# Side-chain recognition between a minibinder and a DUF6508 domain

The target was a DUF6508 domain-containing protein from Nitriliruptor.

Target sequence: MSETIAGNTGYLGYTGGWAPVCALIEPLERDEPDAIQRLLREAHRSGLVTSFDWPTWMTGRGRELSGHPEQIAGATLEECRRLLVAHVRRDRFVTGHLRAMIDGGEVPTILRRAAELTGNA

Starting binder sequence: QKLSESQIKAIENAFEKYQGLPELVKKYYEKIIKELLDEGLNLSEERFFSILENALDEFEEELELLEENQ

Structure prediction before any mutation:
Amino acid sequence: MSETIAGNTGYLGYTGGWAPVCALIEPLERDEPDAIQRLLREAHRSGLVTSFDWPTWMTGRGRELSGHPEQIAGATLEECRRLLVAHVRRDRFVTGHLRAMIDGGEVPTILRRAAELTGNA
Amino acid sequence: QKLSESQIKAIENAFEKYQGLPELVKKYYEKIIKELLDEGLNLSEERFFSILENALDEFEEELELLEENQ
């Protein structure tokens, strides 16, 4: 996977990858019964979820973003992807983590920024 | 050195959906425990999750290979 970003997409020529995930913002905020399962399915199917050292990244740049919606509002698309992945991966070990990040607004904030950057707003 | 309740729960959560594979789960449980104890007093939260993440990735890769051989 190559990041050849010249602007508001992390994967030039792959703007459809974020669209199914960003479409889930309102279902997630409304706590629709299968919304989290759909988020996980679409994020994996779109190739957004990849292995990387998210625990270390969350001690650096991720720490500056997480919990700071004004910082997320200025994030790059790759930063949005990494932060989303960190929460998706942490949820495998911490029961209720994704729910908490949705209820607290962080996942919707990430997705709204990604929607802005990919033209899916 | 003893693992905390939250560390034990995190390990259990990682393999909760794989309890139908007790031998493979036990193998990776023991691997994780050994690596965590070898870290000793310097175990950070990020190192803890990195160990778990790597072990679960290896587990899933091994599971995928087993499924391909059926």
């Amino acid at each position: 996977m190559s990041e050849t970003i010249a602007g508001n997409t992390g994967y030039l020529g792959y703007t459809g990858g974020w669209a199914p995930v960003c479409a889930l913002i309102e279902p997630l905020e409304r706590d629709e019964p299968d919304a989290i399962q759909r988020l996980l399915r679409e994020a994996h199917r779109s190739g957004l979820v990849t292995s990387f050292d998210w625990p270390t990244w969350m001690t650096g740049r991720g720490r500056e973003l997480s919990g700071h919606p004004e910082q997320i509002a200025g994030a790059t698309l790759e930063e949005c992807r990494r932060l989303l992945v960190a929460h998706v991966r942490r949820d495998r070990f911490v029961t209720g983590h994704l729910r908490a990040m949705i209820d607290g607004g962080e996942v919707p904030t990430i997705l709204r920024r990604a929607a802005e950057l990919t033209g899916n707003a | 050195q003893k693992l905390s309740e939250s560390q034990i729960k995190a390990i259990e959560n990682a393999f909760e959906k794989y309890q139908g594979l007790p031998e493979l789960v036990k193998k990776y449980y023991e691997k994780i425990i050994k690596e965590l104890l070898d870290e000793g007093l310097n175990l950070s939260e990020e190192r803890f999750f990195s160990i778990l993440e790597n072990a679960l990735d290896e587990f899933e890769e091994e599971l995928e290979l087993l499924e391909e051989n059926q």

Every structure and outcome described here was computed, and none was measured.

## 1. F49->Y, L52->K, D57->E

This mutant was expected to be a much weaker binder than the starting design, and it had no reliable pose. All three mutations lay in the binder's third helix. F49 had nestled among target W54, P55, R90, F93 and V94, L52 had rested on target F93, and D57 had paired with target R89 and R92. Adding a hydroxyl and a charge to a largely nonpolar contact may have been costly, since both favor water.

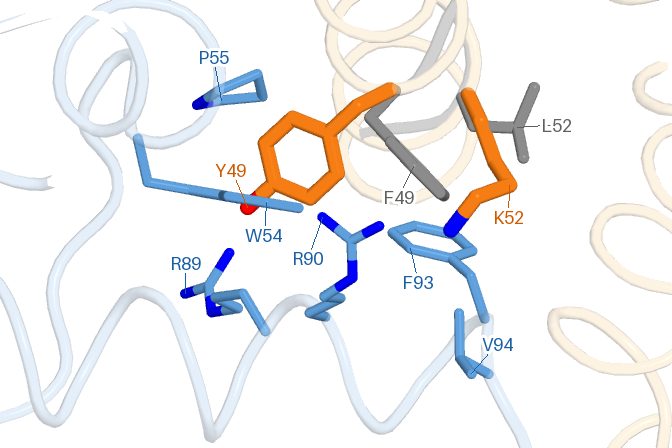
F49->Y and L52->K laid onto the earlier pose near target W54, P55 and F93, with old side chains gray, new ones orange and target residues blue. These views use one predicted model apiece and draw its polar contacts as dashes; a bond that most other predictions lack is treated as absent in the text.

## 2. A14->E, E45->Q, F49->W

The predicted effect was strongly negative, and the binder's placement became uncertain. In its first helix, A14 had touched target F93, while E45 in the third had formed a salt bridge with target R90. Glutamine could not supply that charge, and glutamate was a doubtful neighbor for an aromatic face. The contribution of the larger ring at 49 could not be separated.

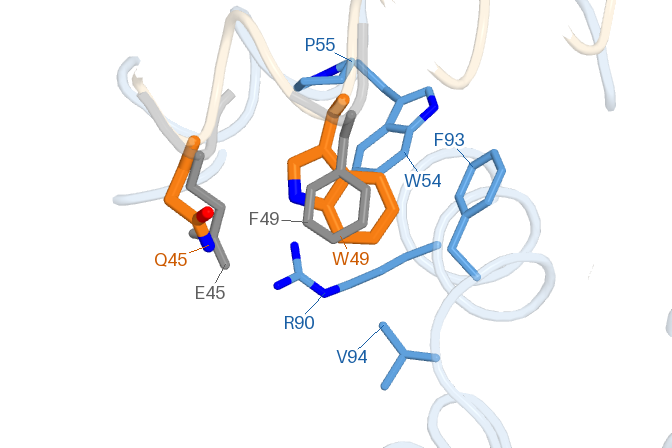
F49->W and E45->Q laid onto the earlier pose beside target W54, R90 and F93.

## 3. E45->W, F49->I, S50->V

In silico, the mutant underperformed the incumbent, still the starting design, by a wide margin. No dependable complex emerged. Tryptophan removed the charge facing target R90, valine removed the hydroxyl bonded to target D53, and branched isoleucine replaced a flat ring. Greater hydrophobicity apparently did not compensate for the lost polar partners.

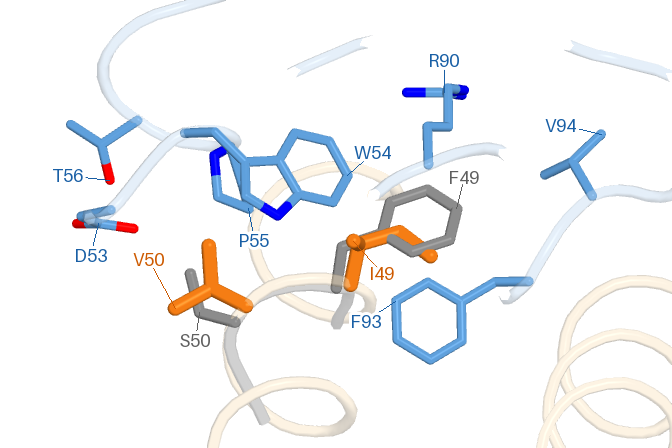
F49->I and S50->V laid onto the earlier pose near target D53, W54 and F93.

## 4. E53->Y, E60->D

A far weaker binder was expected, with no well-defined pose. Binder E53 had hydrogen-bonded to target W54 and formed salt bridges with target R89 and R92, and binder E60 had also engaged R92. Tyrosine lacked the charge and aspartate had less reach, so both mutations may have loosened the hold on these arginines.

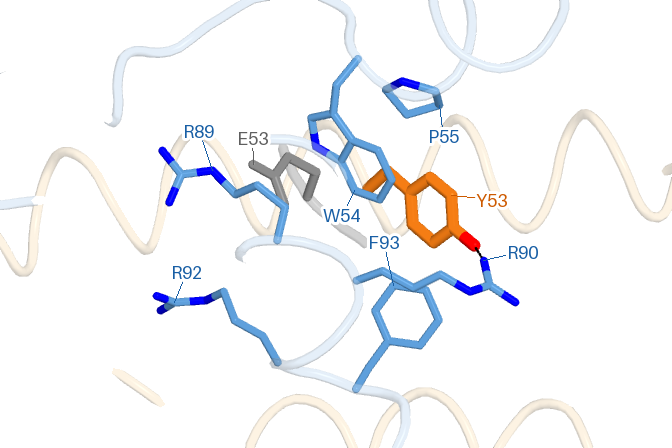
E53->Y among target W54, R89, R92 and F93.

## 5. A14->Q, S50->Y

This pair had a large negative predicted effect and left the docking unresolved. Both mutations enlarged small binder residues that already reached the target, A14 at target F93 and S50 at target D53. Crowding was a plausible cause, though it could not be assigned to either site.

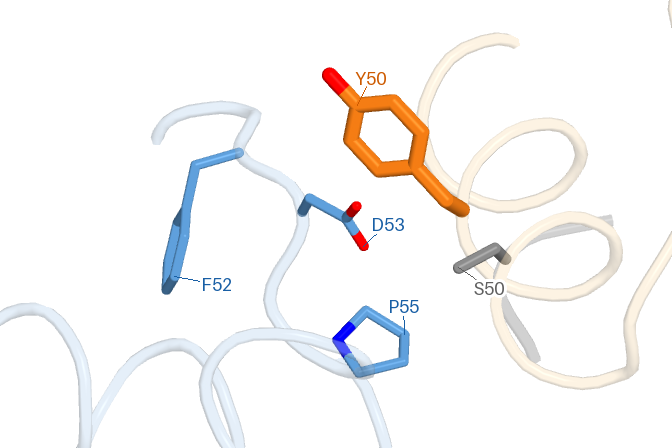
S50->Y beside target F52, D53 and P55.

## 6. F49->L, L56->N, E60->D

The mutant fell far short of the incumbent in silico and could not be placed with confidence. Binder L56 had lain against target R92 and F93, and asparagine offered less nonpolar surface there. Leucine at 49 stayed hydrophobic but was smaller, while the acid at 60 was shortened. Any of these could have contributed.

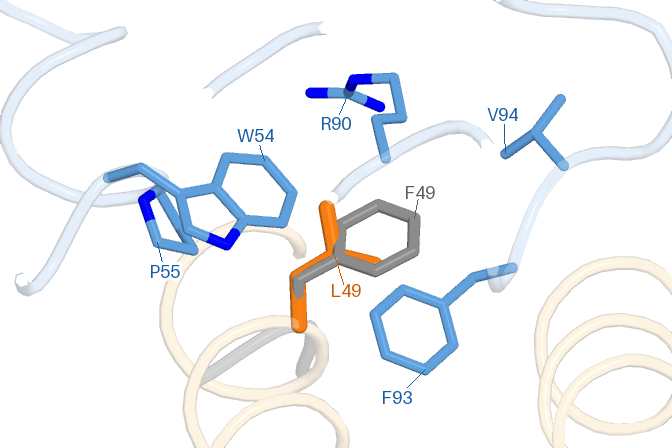
F49->L among target W54, P55, R90, F93 and V94.

## 7. S50->N, L56->K

These mutations were expected to give a much weaker binder. N50 touched target P55 instead of hydrogen-bonding to target D53. K56 kept the leucine's packing but brought a positive charge close to target R92, suggesting repulsion. Binder D57 also lost its bonds to target S51 and R89, and binder E53 shifted its packing from R89 to F93.

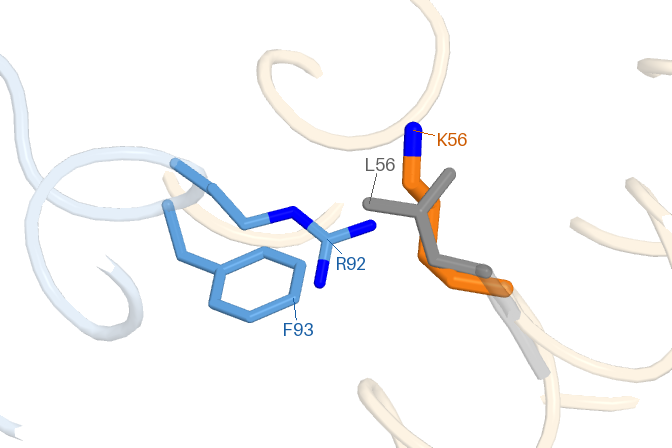
L56->K next to target R92 and F93.

## 8. A14->G, L56->H

This mutant outperformed the starting design in silico and became the incumbent. G14 only grazed target R92 and F93. H56 packed against F93 but no longer against R92, and binder D57 lost its salt bridge to R92, so the contacts did not readily explain the gain. A mostly neutral imidazole might have suited an aromatic neighbor, or glycine might have made room.

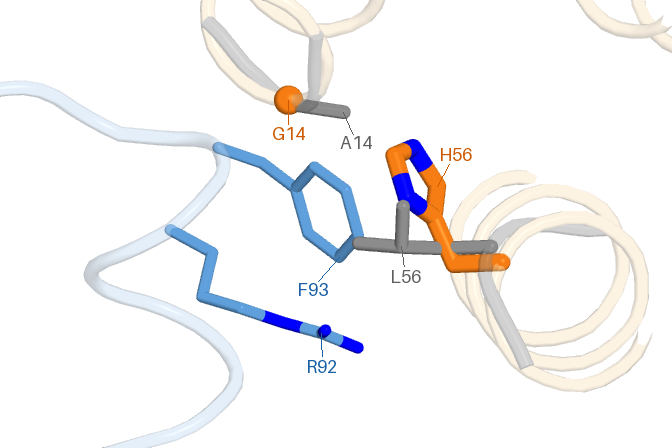
L56->H and A14->G near target R92 and F93, with the old binder laid onto the new pose.

## 9. E46->A, E53->D, A55->I

The predicted effect was positive, and all three mutations were carried forward with G14 and H56. Binder D53 kept the glutamate's hydrogen bond to target W54, its packing, and its salt bridges with target R89 and R92. Binder D57 regained its bridge to R92. A46 still touched target P55 but not T59, and position 55 made no steady target contact before or after. The shorter acid may have fitted the arginines better, though its effect was not isolated.

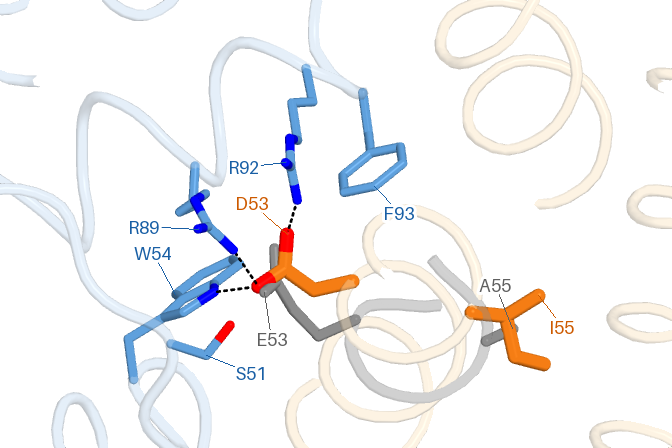
E53->D and A55->I, with target W54, R89, R92 and F93.

## 10. E45->L, F49->Q

Against the new incumbent, this mutant underperformed badly in silico and lacked a trustworthy pose. The mutations inverted the local chemistry: a hydrocarbon replaced the acid paired with target R90, and a polar amide replaced the ring between target W54 and F93. Both probably mismatched their surroundings.

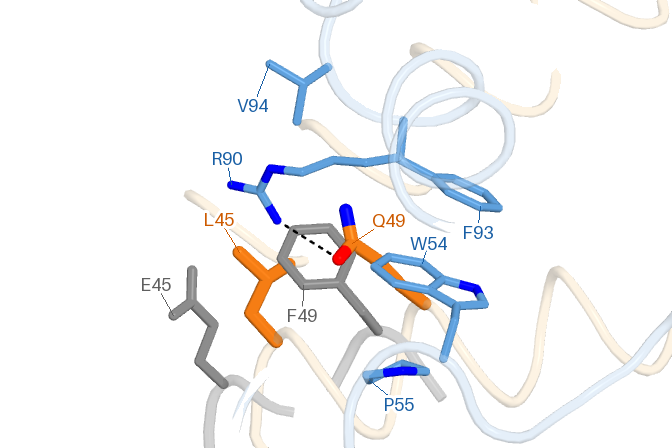
F49->Q and E45->L near target W54, R90 and F93.

## 11. A10->I, A46->Y, D53->Y

The result was expected to be a far weaker binder. I10, in the first helix, still met target F93, and Y46 reached target T59 as well as P55. Y53 hydrogen-bonded to target S51 but gave up the bond to W54 and both salt bridges. Binder F49 also lost contact with target F93, and binder D57 with target R89. The new contacts seemed a poor exchange for the disrupted charge network.

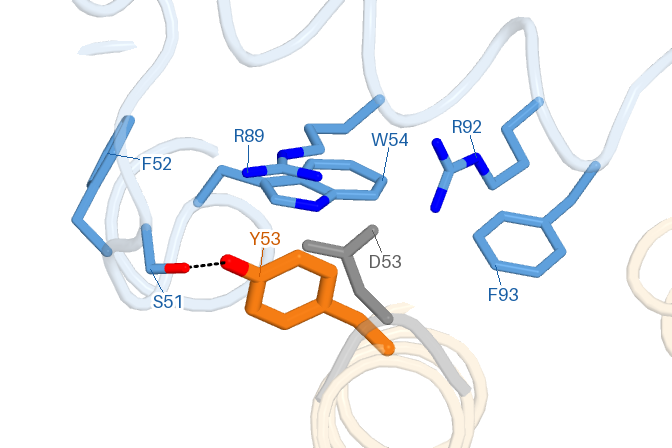
D53->Y among target S51, W54, R89 and R92.

## 12. L52->F, H56->I, E60->D

Here the predicted effect was sharply negative, with no credible binding mode. Binder L52 and H56, one helical turn apart, had both packed against target F93. Their replacements were hydrophobic, which suggested that shape mattered too, although the shorter acid facing target R92 might also have been responsible.

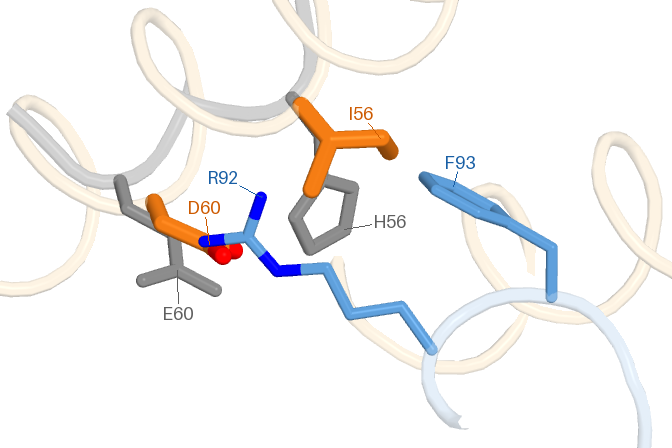
H56->I and E60->D laid onto the earlier pose beside target R92 and F93.

## 13. L52->R, E60->F

The mutant trailed the incumbent heavily in silico, and its orientation was undetermined. Arginine replaced a nonpolar partner of target F93, and phenylalanine removed an acidic partner of target R92. Both made the binder less negative opposite an arginine-rich surface, a likely disadvantage.

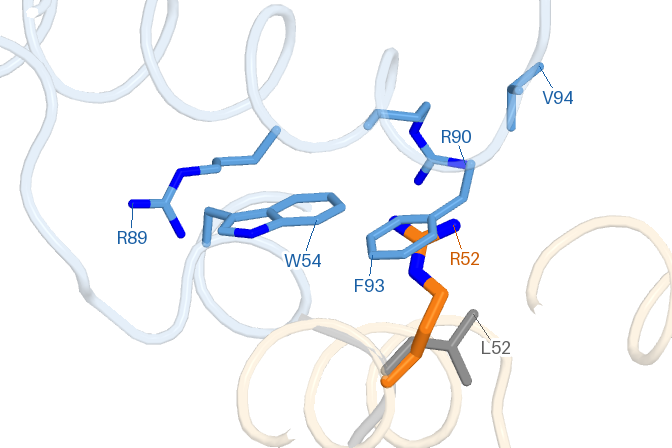
L52->R laid onto the earlier pose near target R89, R90 and F93.

## 14. Y29->T, F49->L, L63->V

The predicted effect was essentially neutral, and the incumbent was retained. Binder positions 29, in the second helix, and 63, in the third, had no steady target contact in either form. L49 kept target W54 and P55 but lost R90, F93 and V94. An aromatic ring was thus dispensable in this background, hinting that the other mutations in mutant 6, or its different background, accounted for that decline.

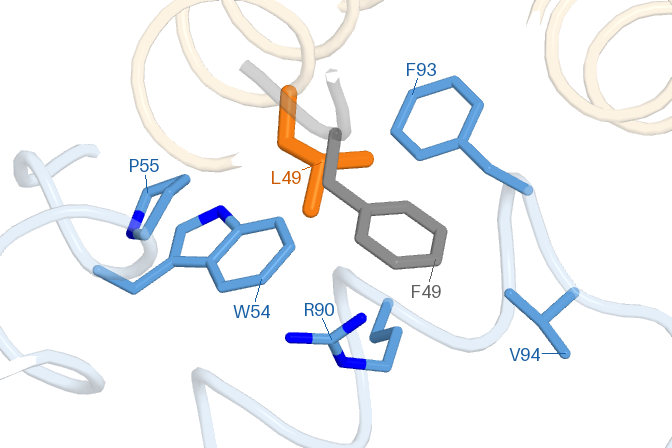
F49->L with target W54, P55, R90, F93 and V94.

## 15. F49->Q, D57->W

Much weaker binding was expected, and no convincing pose was found. Binder D57 had hydrogen-bonded to target S51 while bridging R89 and R92, a role that a bulky, neutral indole could hardly fill. Glutamine again placed a polar group in the hydrophobic site at 49.

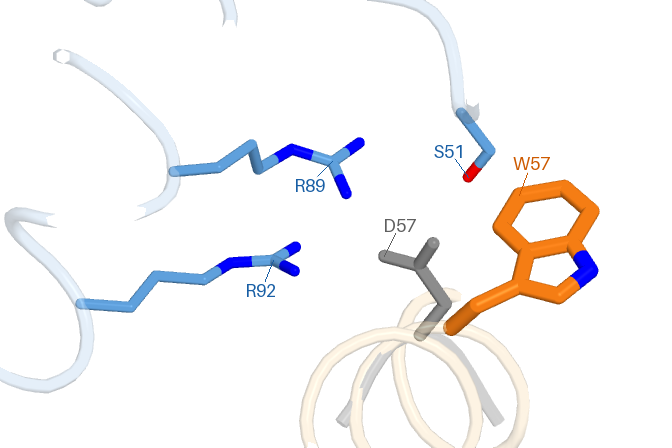
D57->W laid onto the earlier pose beside target S51, R89 and R92.

## 16. A46->G, D53->R

This pair severely underperformed in silico, leaving the complex ill-defined. Arginine reversed the charge of the binder residue that had paired with target R89 and R92, making repulsion a likely explanation. Glycine also removed the methyl group touching target P55 and may have destabilized the helix.

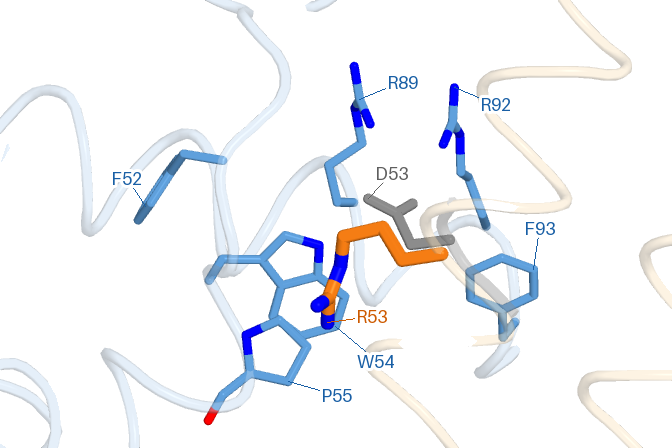
D53->R laid onto the earlier pose near target W54, R89 and R92.

## 17. F49->V, L52->A

A large negative effect was predicted, again without a reliable pose. Both binder side chains had contacted target F93, and both became smaller. Although the replacements were nonpolar, they probably left too little bulk to cover that ring and its neighbors.

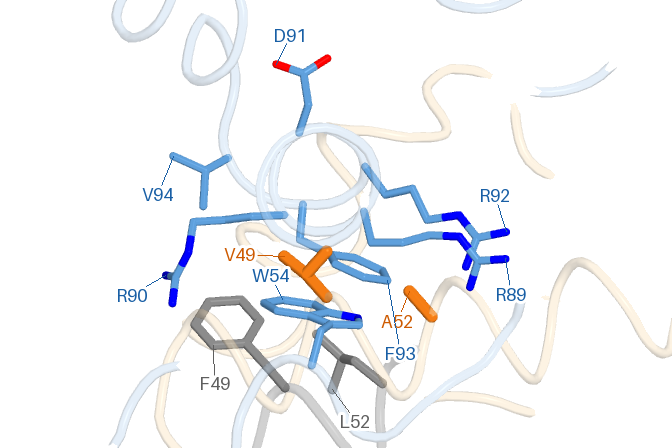
F49->V and L52->A laid onto the earlier pose near target W54, F93 and V94.

## 18. A46->G, F49->W, S50->A

The mutant was expected to be a considerably weaker binder than the incumbent. W49 retained target W54, P55, F93 and V94 but lost R90. G46 and A50 merely brushed target P55, and the hydrogen bond to target D53 disappeared. Binder E45 lost its salt bridge with target R90, and binder D53 its packing on target F93. The larger ring may have displaced R90, though the smaller neighbors could also have loosened the fit.

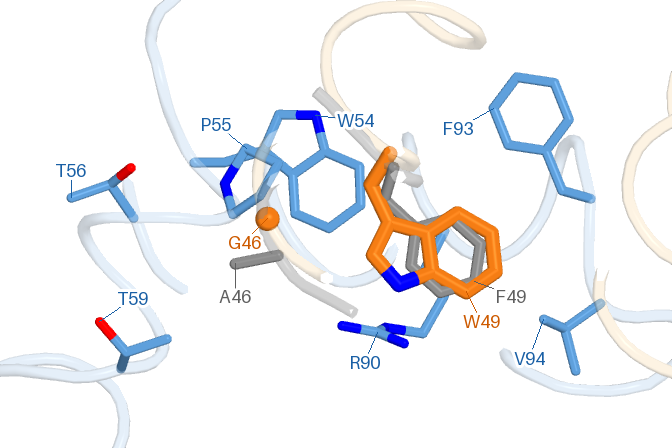
F49->W and A46->G near target W54, P55, R90 and F93.

## What the target wants from a binder

The best design was mutant 9, carrying A14->G, E46->A, E53->D, A55->I and L56->H. It far outperformed the starting design in silico, and its interface was modelled with confidence.

Final binder sequence: QKLSESQIKAIENGFEKYQGLPELVKKYYEKIIKELLDEGLNLSEARFFSILDNIHDEFEEELELLEENQ

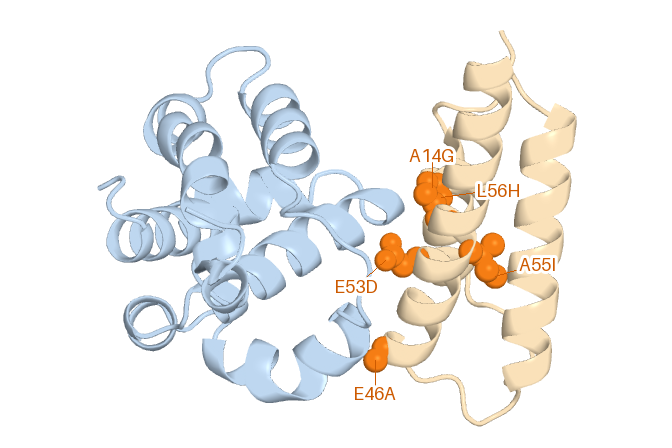
The whole final complex, with the target pale blue, the binder pale orange and side chains that differ from the start as orange spheres.

The predictions favored a close nonpolar fit around target F93, supplied by binder A10, F49, L52 and H56, with N13 hydrogen-bonding to the F93 backbone. Position 49 also covered target W54 and P55 and suited phenylalanine, although leucine was tolerated once. Small residues were preferred at binder positions 14 and 46, as was serine at 50, opposite target D53.

They also favored acids facing the target's arginines: binder E45 for R90, D53 and D57 for R89 and R92, and E60 for R92. Those two aspartates additionally hydrogen-bonded to target W54 and S51, respectively.

Disfavored mutants introduced positive charge at binder positions 52, 53 or 56, replaced the arginines' acidic partners with neutral residues, put polar or β-branched side chains at 49, or added bulk at 14 and 50. Because every mutant combined several mutations, these preferences remained inferences about individual positions.